Changing an antibody interface against a bacterial plasmid stabilization protein

Our target is a plasmid stabilization protein from bacteria, or possibly one domain of it.

Here is the target sequence: MEQKRFEVIFSPSAQKDLEKLEVDKALQLATDIKIYLETSPFPFGKTRIKKLTNFDPPLYRLRSGVFRIYYRIHPKEVIVLAITHKKNSEKFLKKFR

The binder is an antibody Fv, and it starts as follows: VH: QVQLVQSGAEVKKPGASVKVSCKASGYTVGIFLTHWVRQAPGQGLEYMGWIYFNKDKTNYAQKFQGRVTMTRDTSISTVYMEVRRLRSDDTAVYYCATQTPLGLVWGQGTLVTVSS VL: DIVMTQSPSSLSASVGDRVTITCRASQNIGYNLHWYQHEPGKAPKLLIYAASRLEGGVTSRFSGSGSGTDFTLTISTLQPEDFATYYCLQTNVLTLTFGGGTKVDIK

The predicted pose of the binder on its target:
């Protein structure tokens, strides 16, 4: 059964984040982005996806290995805003505001 | 959506070179490398190698080392694949496939015919 | 290089048949296996990605299963538009490698 699919859009900053990665890591990350963000971007009991409080509009985070993908959900699209290493996540979130 | 348009069909003689272009246009999703694949008549898909878009980095399948050169022009979102010292068995349809964060996007193919 | 052994190399089937195609990888590739439909003169068309995920816009008659080394593409009810050649593609390791293809013919 076909589910609702979101168009996944990368901000210029997120595109640069992805382009900095070694090709093998970028391919692995892209696979997870496609698996989750095209069809299942909401947390709904998933441990890999978290809705972050303290953001308006809501900010979501997908976990993929050591990487964190930050995005927002719109009615027909998911906008990826940044990709960070887990060790840089807190620093990123403080600046994102 | 990213769309890939390849240069047109070419007819070449043995010993010549051919340079096929692959231009990306439309919605940009972060093009980070382009693969080249060919299919000779009656054969399966054969991988040739890849070129990284944001770095000067390439990798060629062993069969093509020394005869194939891939280059890029990032200002026009285009990659090139050149095969030198063409032989009749290089007759094939050549495809570019650009890696995006959402998977591979394929060009329409370029027929290269090598004949006397 | 990872060798992808695809079988059968060809098969004949009728509209309405259930068709099963397999690929075996020479080493563990996790779920990094994708299925393509290809007609000569056209670009390959992605059907299934990450072993079992249906690509958007692709009919649910196609399904994929497997992980690690053994993978299967299934067409539940073959339709006239499904007569084509099918390829598996592994993306676990660069250089990418295709299976040898499976030509699905009428009859």
């Amino acid at each position: 059964m076909e589910q609702k699919r979101f168009e996944v859009i990368f901000s210029p900053s997120a595109q640069k984040d992805l382009e900095k990665l070694e090709v093998d890591k970028a391919l692995q990350l892209a696979t997870d982005i496609k698996i989750y963000l095209e069809t299942s971007p909401f947390p709904f009991g998933k441990t890999r996806i978290k809705k972050l409080t303290n953001f308006d509009p809501p900010l979501y985070r997908l976990r993929s290995g050591v990487f964190r993908i930050y995005y927002r959900i719109h009615p027909k699209e998911v906008i990826v805003l940044a990709i960070t290493h887990k060790k840089n996540s807190e620093k990123f979130l403080k600046k994102f505001r | 959506q990213v769309q890939l348009v390849q240069s047109g069909a070419e007819v070449k003689k043995p010993g010549a070179s051919v340079k096929v272009s692959c231009k990306a246009s439309g919605y940009t999703v972060g093009i980070f490398l382009t693969h080249w694949v060919r299919q000779a008549p009656g054969q399966g898909l054969e991988y040739m190698g890849w070129i990284y878009f944001n770095k000067d980095k390439t990798n060629y399948a062993q069969k093509f080392q020394g005869r194939v050169t891939m280059t890029r022009d990032t200002s026009i979102s285009t990659v090139y694949m050149e095969v030198r010292r063409l032989r009749s068995d290089d007759t094939a349809v050549y495809y570019c496939a650009t890696q995006t964060p959402l998977g591979l996007v394929w060009g329409q193919g370029t027929l290269v015919t090598v004949s006397s | 290089d990872i060798v992808m052994t695809q079988s059968p190399s060809s098969l004949s089937a009728s509209v309405g048949d259930r068709v099963t195609i397999t690929c075996r990888a020479s080493q563990n590739i996790g779920y990094n296996l994708h299925w393509y439909q290809h007609e000569p003169g056209k670009a390959p068309k992605l059907l299934i990605y990450a072993a079992s995920r249906l690509e958007g816009g692709v009919t649910s008659r196609f399904s994929g299963s497997g992980s690690g080394t053994d993978f299967t593409l299934t067409i539940s009810t073959l339709q006239p538009e499904d007569f084509a050649t099918y390829y598996c593609l592994q993306t676990n390791v660069l250089t990418l490698t295709f299976g040898g293809g499976t030509k699905v013919d009428i009859k």

The site is mostly helical, running from Q15 to E38, with a strand alongside carrying V8, I9 and F10. Hydrophobic residues such as L18, V23, L27 and I35 lie among charged ones such as E19, D32 and K34. Binder residues are marked VH or VL and numbered sequentially along each chain, and unmarked residues are the target's.

Every structure and binding effect here comes from computation, with nothing measured. Each round makes several substitutions in the best design so far, the incumbent, and is compared with it, so explanations are inferences.

We begin with VH L102P in CDR-H3, VL Y49D in the framework, and VL R53G and VL L54I in CDR-L2. This variant is predicted to bind far worse, and it cannot be placed reliably on the target. In the starting design, VH L102 hydrogen bonds to K34 through its backbone, while VL Y49 and VL R53 cover I35. Proline has no amide hydrogen to donate, and aspartate and glycine offer little to a hydrophobic patch, so several supports may fail together.

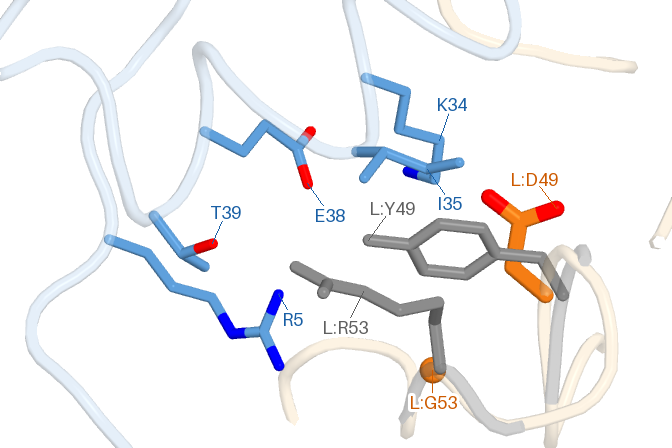
VL Y49D and VL R53G, laid onto the earlier pose near K34, I35 and T39, with old side chains gray, new ones orange and target residues blue. In every panel, a dashed line is a polar contact in that particular model; the discussion ignores those that don't recur across predictions.

Round two combines VH N54R in CDR-H2 with VL R53H and, in CDR-L3, VL V93N and VL T95L. The result is predicted to bind better. Where asparagine only rested against E19, VH R54 forms a salt bridge, a plausible source of the gain. VL H53 stays on I35 but gives up the arginine's hydrogen bonds, and neither CDR-L3 position makes steady contact. As the pose shifts, VL N32 gains a hydrogen bond to Q28. All four substitutions go forward in the new incumbent.

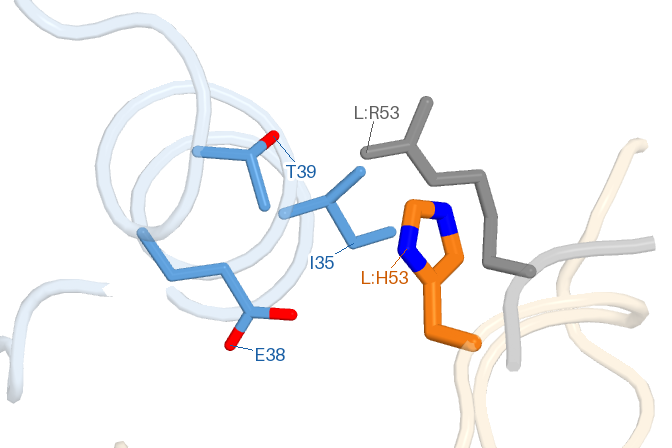
VL R53H beside I35, E38 and T39.

Next come VH L33M in CDR-H1, VH R54K and VL Y49W, and predicted binding is far worse. The methionine sits more firmly on V23, and the lysine preserves the salt bridge to E19. Tryptophan covers K34 and I35 but lacks the tyrosine's hydrogen bond to E38. Its bulk may disturb the neighbors, since VL A50 leaves I35 and VL N32 loses Q28.

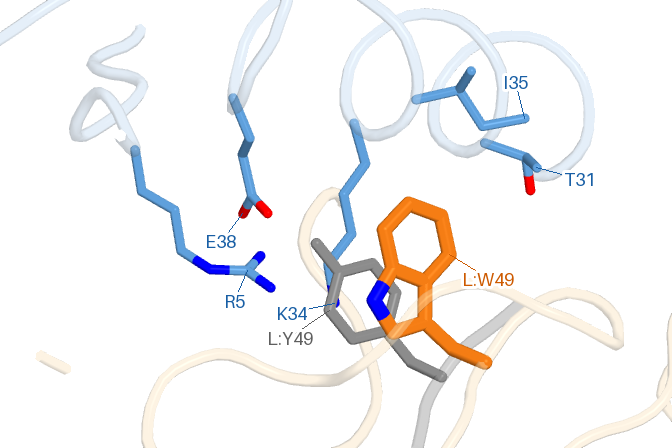
VL Y49W among T31, K34, I35 and E38.

Round four makes VH G30T in CDR-H1, VH T100V and VH P101M in CDR-H3, and VL Y49R. It is predicted to bind far worse, with no dependable pose. The incumbent's VH G30 hydrogen bonds to Q15 through its backbone, and VH P101 lies against F10 and L18. Threonine could restrict the glycine's loop, and arginine would put a positive charge beside K34.

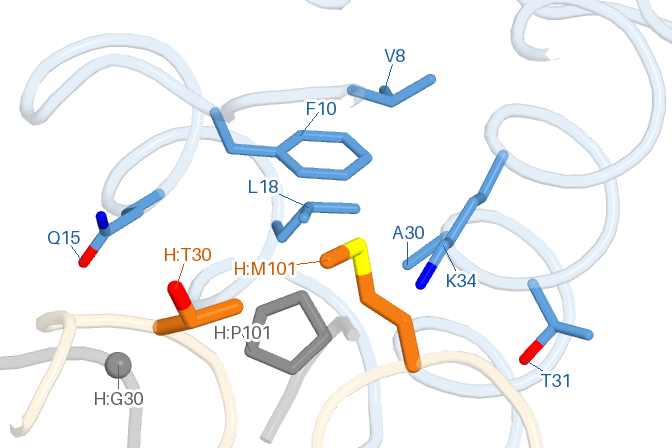
VH P101M and VH G30T, with F10, Q15, L18 and A30.

With VH F32N in CDR-H1, VL G56A in CDR-L2 and VL L94Y in CDR-L3, the design is predicted to bind worse. The phenylalanine lies across L18, V23, A26 and L27, whereas the small, polar asparagine only grazes E19. The alanine meets R5 and the tyrosine adds a backbone hydrogen bond to D24, but these seem poor compensation for uncovering a hydrophobic patch.

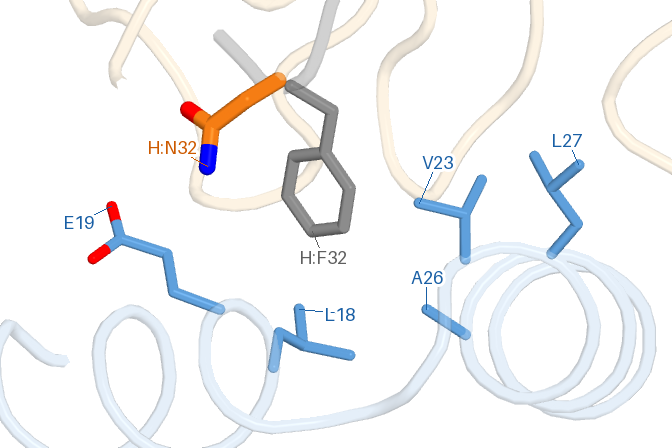
VH F32N near L18, E19, V23, A26 and L27.

Now take VH Y52I in CDR-H2, VH P101G, VH L102F and VL N32S in CDR-L1. The prediction is for far worse binding. Isoleucine still covers V23, but glycine, with no side chain, hardly reaches F10. VH F102 moves to V8 without the backbone bond to K34, and the shorter serine loses Q28. A more flexible CDR-H3 that fills less space may be much of the problem.

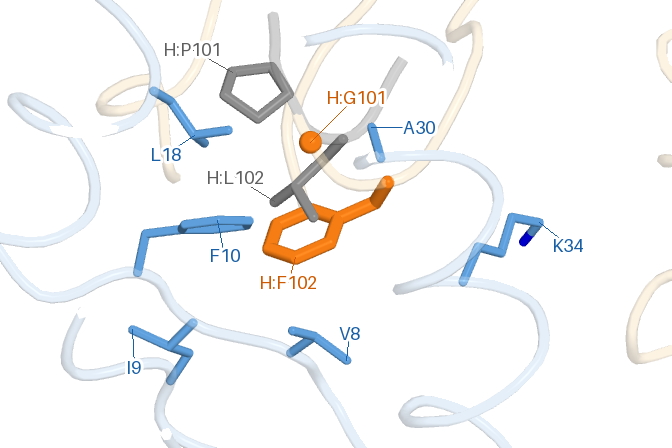
VH L102F and VH P101G near V8, F10, L18 and K34.

Round seven brings VH L33E, VH R54G and VL G56K, which together are predicted to bind far worse. Glycine removes the salt bridge to E19, and glutamate presses a charge against hydrophobic V23. Both look costly, especially as VH F32 slips off V23 and L27. The lysine, like the glycine before it, only brushes R5.

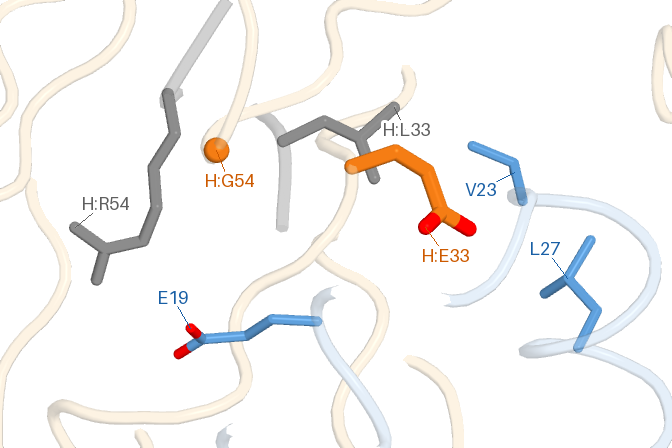
VH L33E and VH R54G, with E19, V23 and L27.

The next variant carries VH G30I, VH F32L, VL Y49W and VL L94A, and is predicted to bind worse. Isoleucine trades the glycine's backbone bond for side-chain contact with F10 and Q15. Tryptophan again lacks the bond to E38, while alanine keeps V23. VH L32 holds L18 but no longer reaches V23, A26 or L27, suggesting that this patch needs a broad ring as well as hydrophobicity.

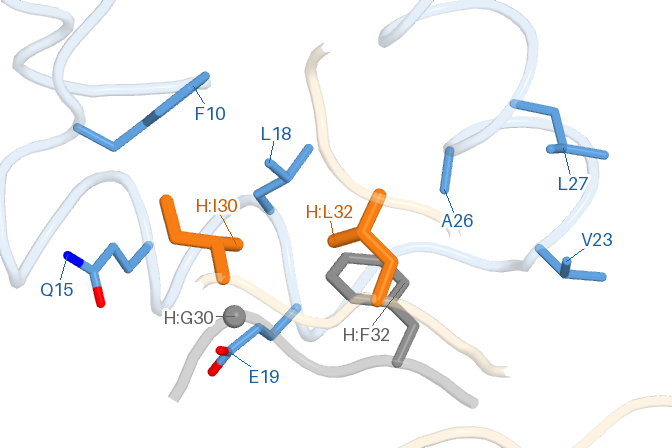
VH F32L and VH G30I near F10, Q15, L18 and L27.

In round nine the substitutions are VH F32Y, VH Y52W, VL Y49M and VL G56W, and binding is predicted to be far worse. VH Y32 retains L18 and A26 but loses V23 and L27, perhaps because its hydroxyl is awkward in nonpolar surroundings. VH W52 stays on V23, and the methionine covers K34 and I35. VL W56 spreads over Q3, K4 and R5, yet VL L54 loses its backbone bond to R5.

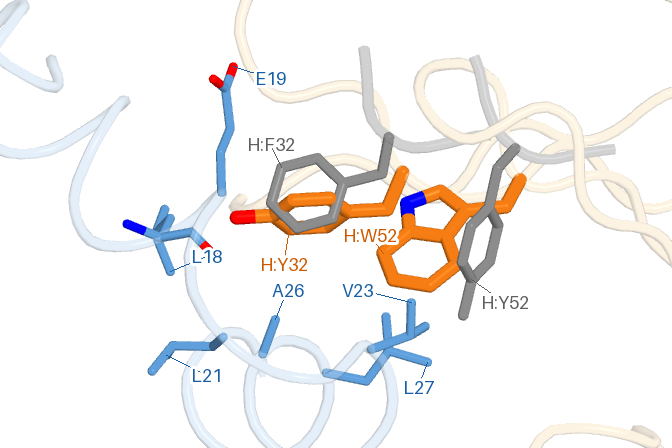
VH F32Y and VH Y52W near L18, V23, A26 and L27.

Consider next VH G30S, VH L102V, VL Y49F and VL G56K. This combination is predicted to bind worse. Serine loses the backbone bond to Q15, and valine keeps the one to K34 while moving from F10 to V8. Phenylalanine covers K34 and I35 but has no hydroxyl for E38, and the lysine lies against the similarly charged R5. Several modest costs may be adding up.

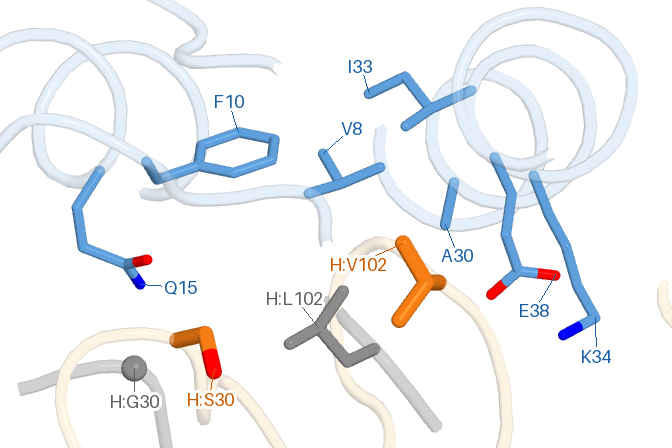
VH L102V and VH G30S, with V8, F10, Q15 and K34.

Round eleven joins VH Y27Q in CDR-H1 to VL Y49H, VL L54F and VL L94F. It, too, is predicted to bind worse. The ring of VH Y27 rests on Q15, and glutamine finds no lasting contact in its place, a possible cost. Histidine swaps the E38 bond for contact with I35, and VL F94 keeps V23 but loses D24. VL F54 retains its bond to R5, which uses the backbone.

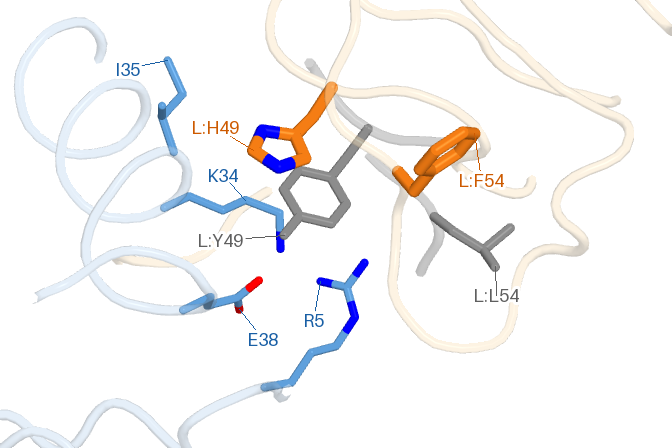
VL Y49H and VL L54F beside R5, K34, I35 and E38.

For VH Y52F, VH L102F and VL H53S, the model predicts far worse binding. VH F52 still meets V23, and VH F102 reaches both V8 and F10 while keeping the bond to K34. Serine largely uncovers I35, and elsewhere VL N32 loses Q28. These modest contact changes do not readily explain so large a drop.

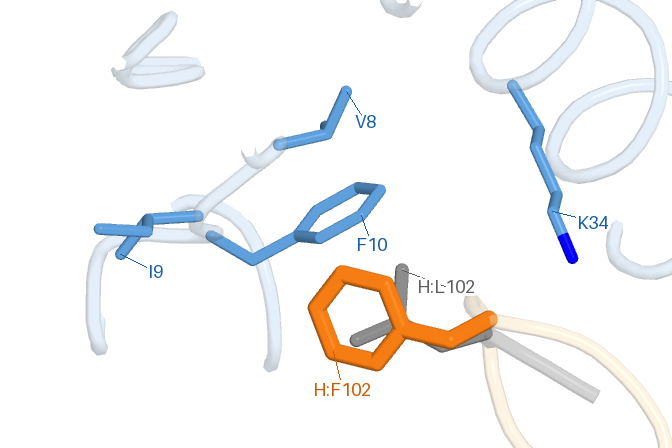
VH L102F against V8, I9, F10 and K34.

Round thirteen tests VH Y52W, VH P101M, VL H53V and VL L94R, and the variant is predicted to bind worse. On paper it gains a lot: tryptophan adds E22, methionine extends to L29 and A30, and arginine forms a salt bridge with D24. However, valine leaves I35, VH F32 loses L27 and VL N32 loses Q28. The larger side chains may win their contacts by displacing useful ones.

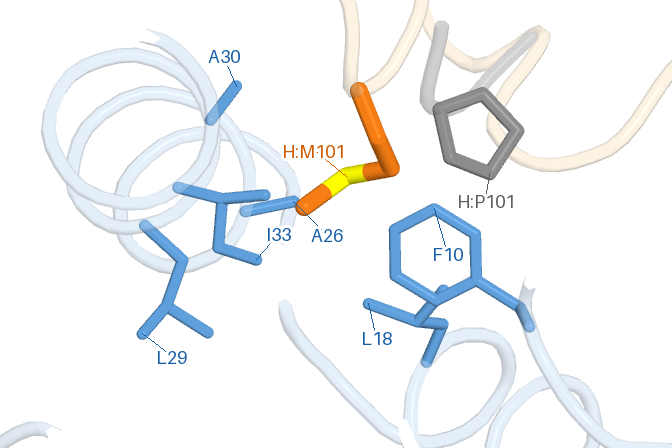
VH P101M among F10, L18, L29 and A30.

Then we have VH Y52F, VH Q99K in CDR-H3, VH P101L and VL Y49H. Predicted binding is far worse, and no trustworthy complex emerges. In the incumbent, VH Q99 lies on L27 and VH P101 on F10 and L18. Lysine would bring a charge into this nonpolar area, and leucine may crowd it, though we have no new contacts to check.

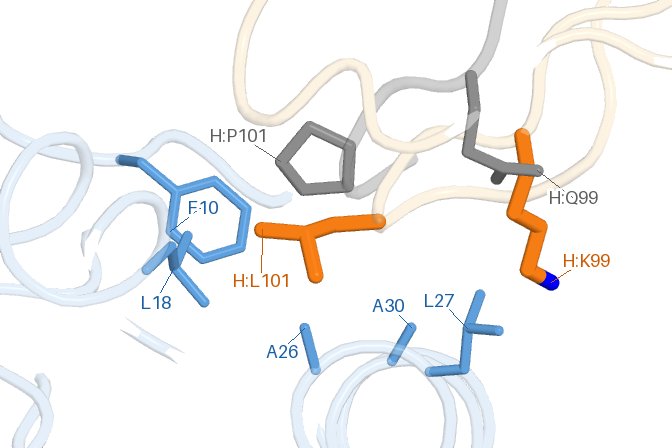
VH P101L and VH Q99K, with F10, L18, L27 and A30.

Round fifteen uses VH G30R, VH T100R and VL Y49W. The design is predicted to bind far worse, again without a reliable pose. Long, charged arginines replace the glycine bonded to Q15 and a threonine that just grazes L27, while tryptophan enlarges the ring beside K34. There may simply be too little room.

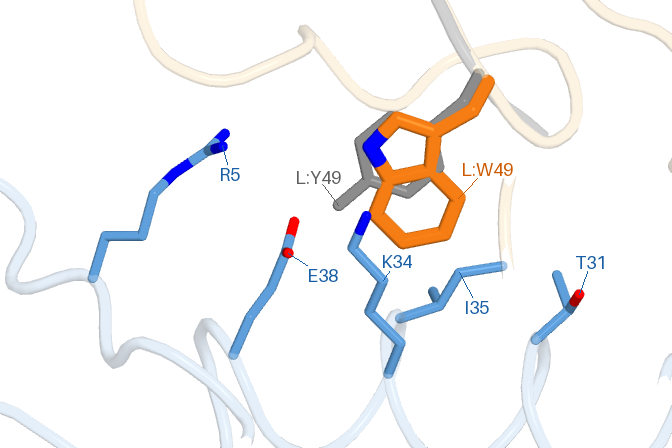
VL Y49W, laid onto the earlier pose near K34, I35 and E38.

Moving to VH V29Q in CDR-H1, VH Q99L, VH L102V and VL L54W, we get a variant predicted to bind worse. The glutamine, like the valine it replaces, only skims Q15, and tryptophan keeps the backbone bond to R5. VH V102 trades F10 for V8 and E38. VH L99 adds A26 to its contact with L27 while VH F32 loses V23 and L27, so the two may be competing for space.

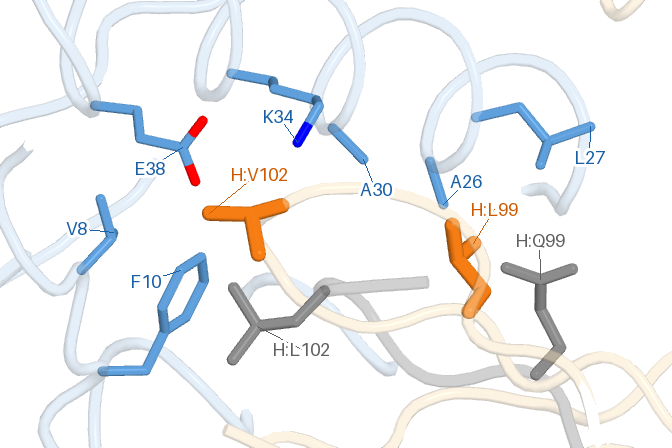
VH L102V and VH Q99L near V8, A26, L27 and K34.

Round seventeen introduces VH L33F, VH L102G, VL N32D and VL L54I. It is predicted to bind far worse, and its placement is uncertain. Glycine removes the leucine side chain that meets F10, and phenylalanine adds bulk near V23 and L27. Aspartate puts a negative charge on the residue bonded to Q28, close to an acidic part of the helix. Any of these could contribute.

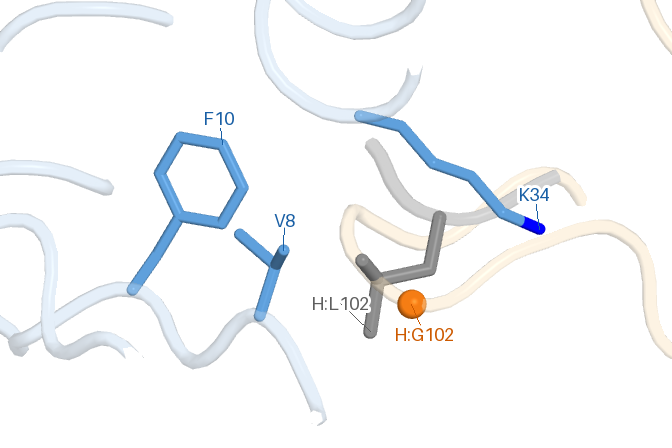
VH L102G, with V8, F10 and K34.

Round eighteen combines VH V29Q, VH Y52R and VH P101V, and this design is predicted to bind far better. VH R52 keeps the tyrosine's contact with V23 and adds a salt bridge to E19 and a hydrogen bond to its backbone. Arginine suits this spot, with a nonpolar stem and a charged tip. VH V101 keeps F10 and exchanges L18 for A30 and I33, while VH Q29 settles onto Q15.

As the pose shifts, VH Y27 engages I9 and the F10 backbone, and VH I31 bonds to Q15. VH F32 loses V23, VH L102 loses F10 and VL Y49 loses its bond to E38, so those contacts appear dispensable. The glutamine also appeared in a losing variant, which points toward the arginine or valine, but neither is tested alone. All three go forward.

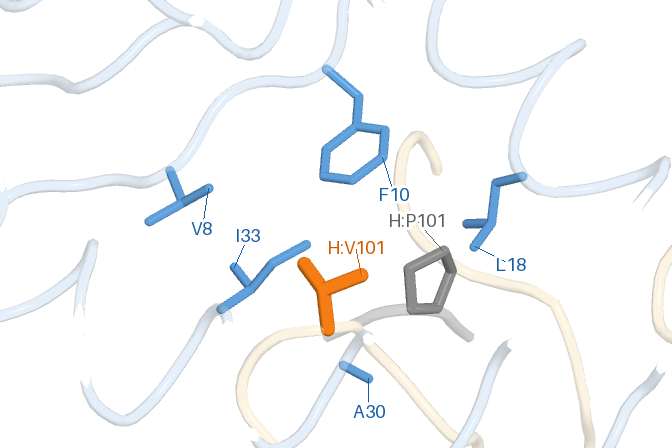
VH P101V among F10, L18, A30 and I33.

That design is the best overall, with a confidently modelled interface, and it is predicted to bind far better than the start. It carries VH V29Q, VH Y52R, VH N54R and VH P101V, along with VL R53H, VL V93N and VL T95L.

Here is its sequence: VH: QVQLVQSGAEVKKPGASVKVSCKASGYTQGIFLTHWVRQAPGQGLEYMGWIRFRKDKTNYAQKFQGRVTMTRDTSISTVYMEVRRLRSDDTAVYYCATQTVLGLVWGQGTLVTVSS VL: DIVMTQSPSSLSASVGDRVTITCRASQNIGYNLHWYQHEPGKAPKLLIYAASHLEGGVTSRFSGSGSGTDFTLTISTLQPEDFATYYCLQTNNLLLTFGGGTKVDIK

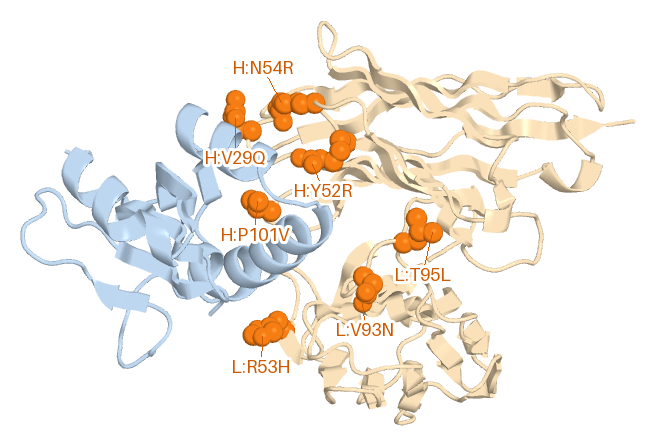
The whole final complex, with the target pale blue, the binder pale orange and side chains that differ from the start as orange spheres.

So what does this target want? Allowing that no substitution is tested alone, the predictions favor positive charge around E19, supplied by arginines at VH 52 and VH 54. They favor a hydrophobic center, with phenylalanine at VH 32 over L18, A26, L27 and A30, compact valine at VH 101 against F10, A30 and I33, and leucine at VH 102 by V8 and K34. In CDR-H1, they favor tyrosine at VH 27 along the strand and glycine at VH 30 beside Q15.

On the light chain, the preferred arrangement keeps VL Y31, VL Y49 and VL H53 around I35, VL N32 bonded to Q28, and VL L94 on V23 and L27. Every variant that replaces VL Y49, VH F32, VH G30 or VH L102 is predicted to bind worse. The predictions also argue against glycine in the contacting tip of CDR-H3, against charges aimed at the hydrophobic center, and against bulk that adds contacts while disturbing the ones already there.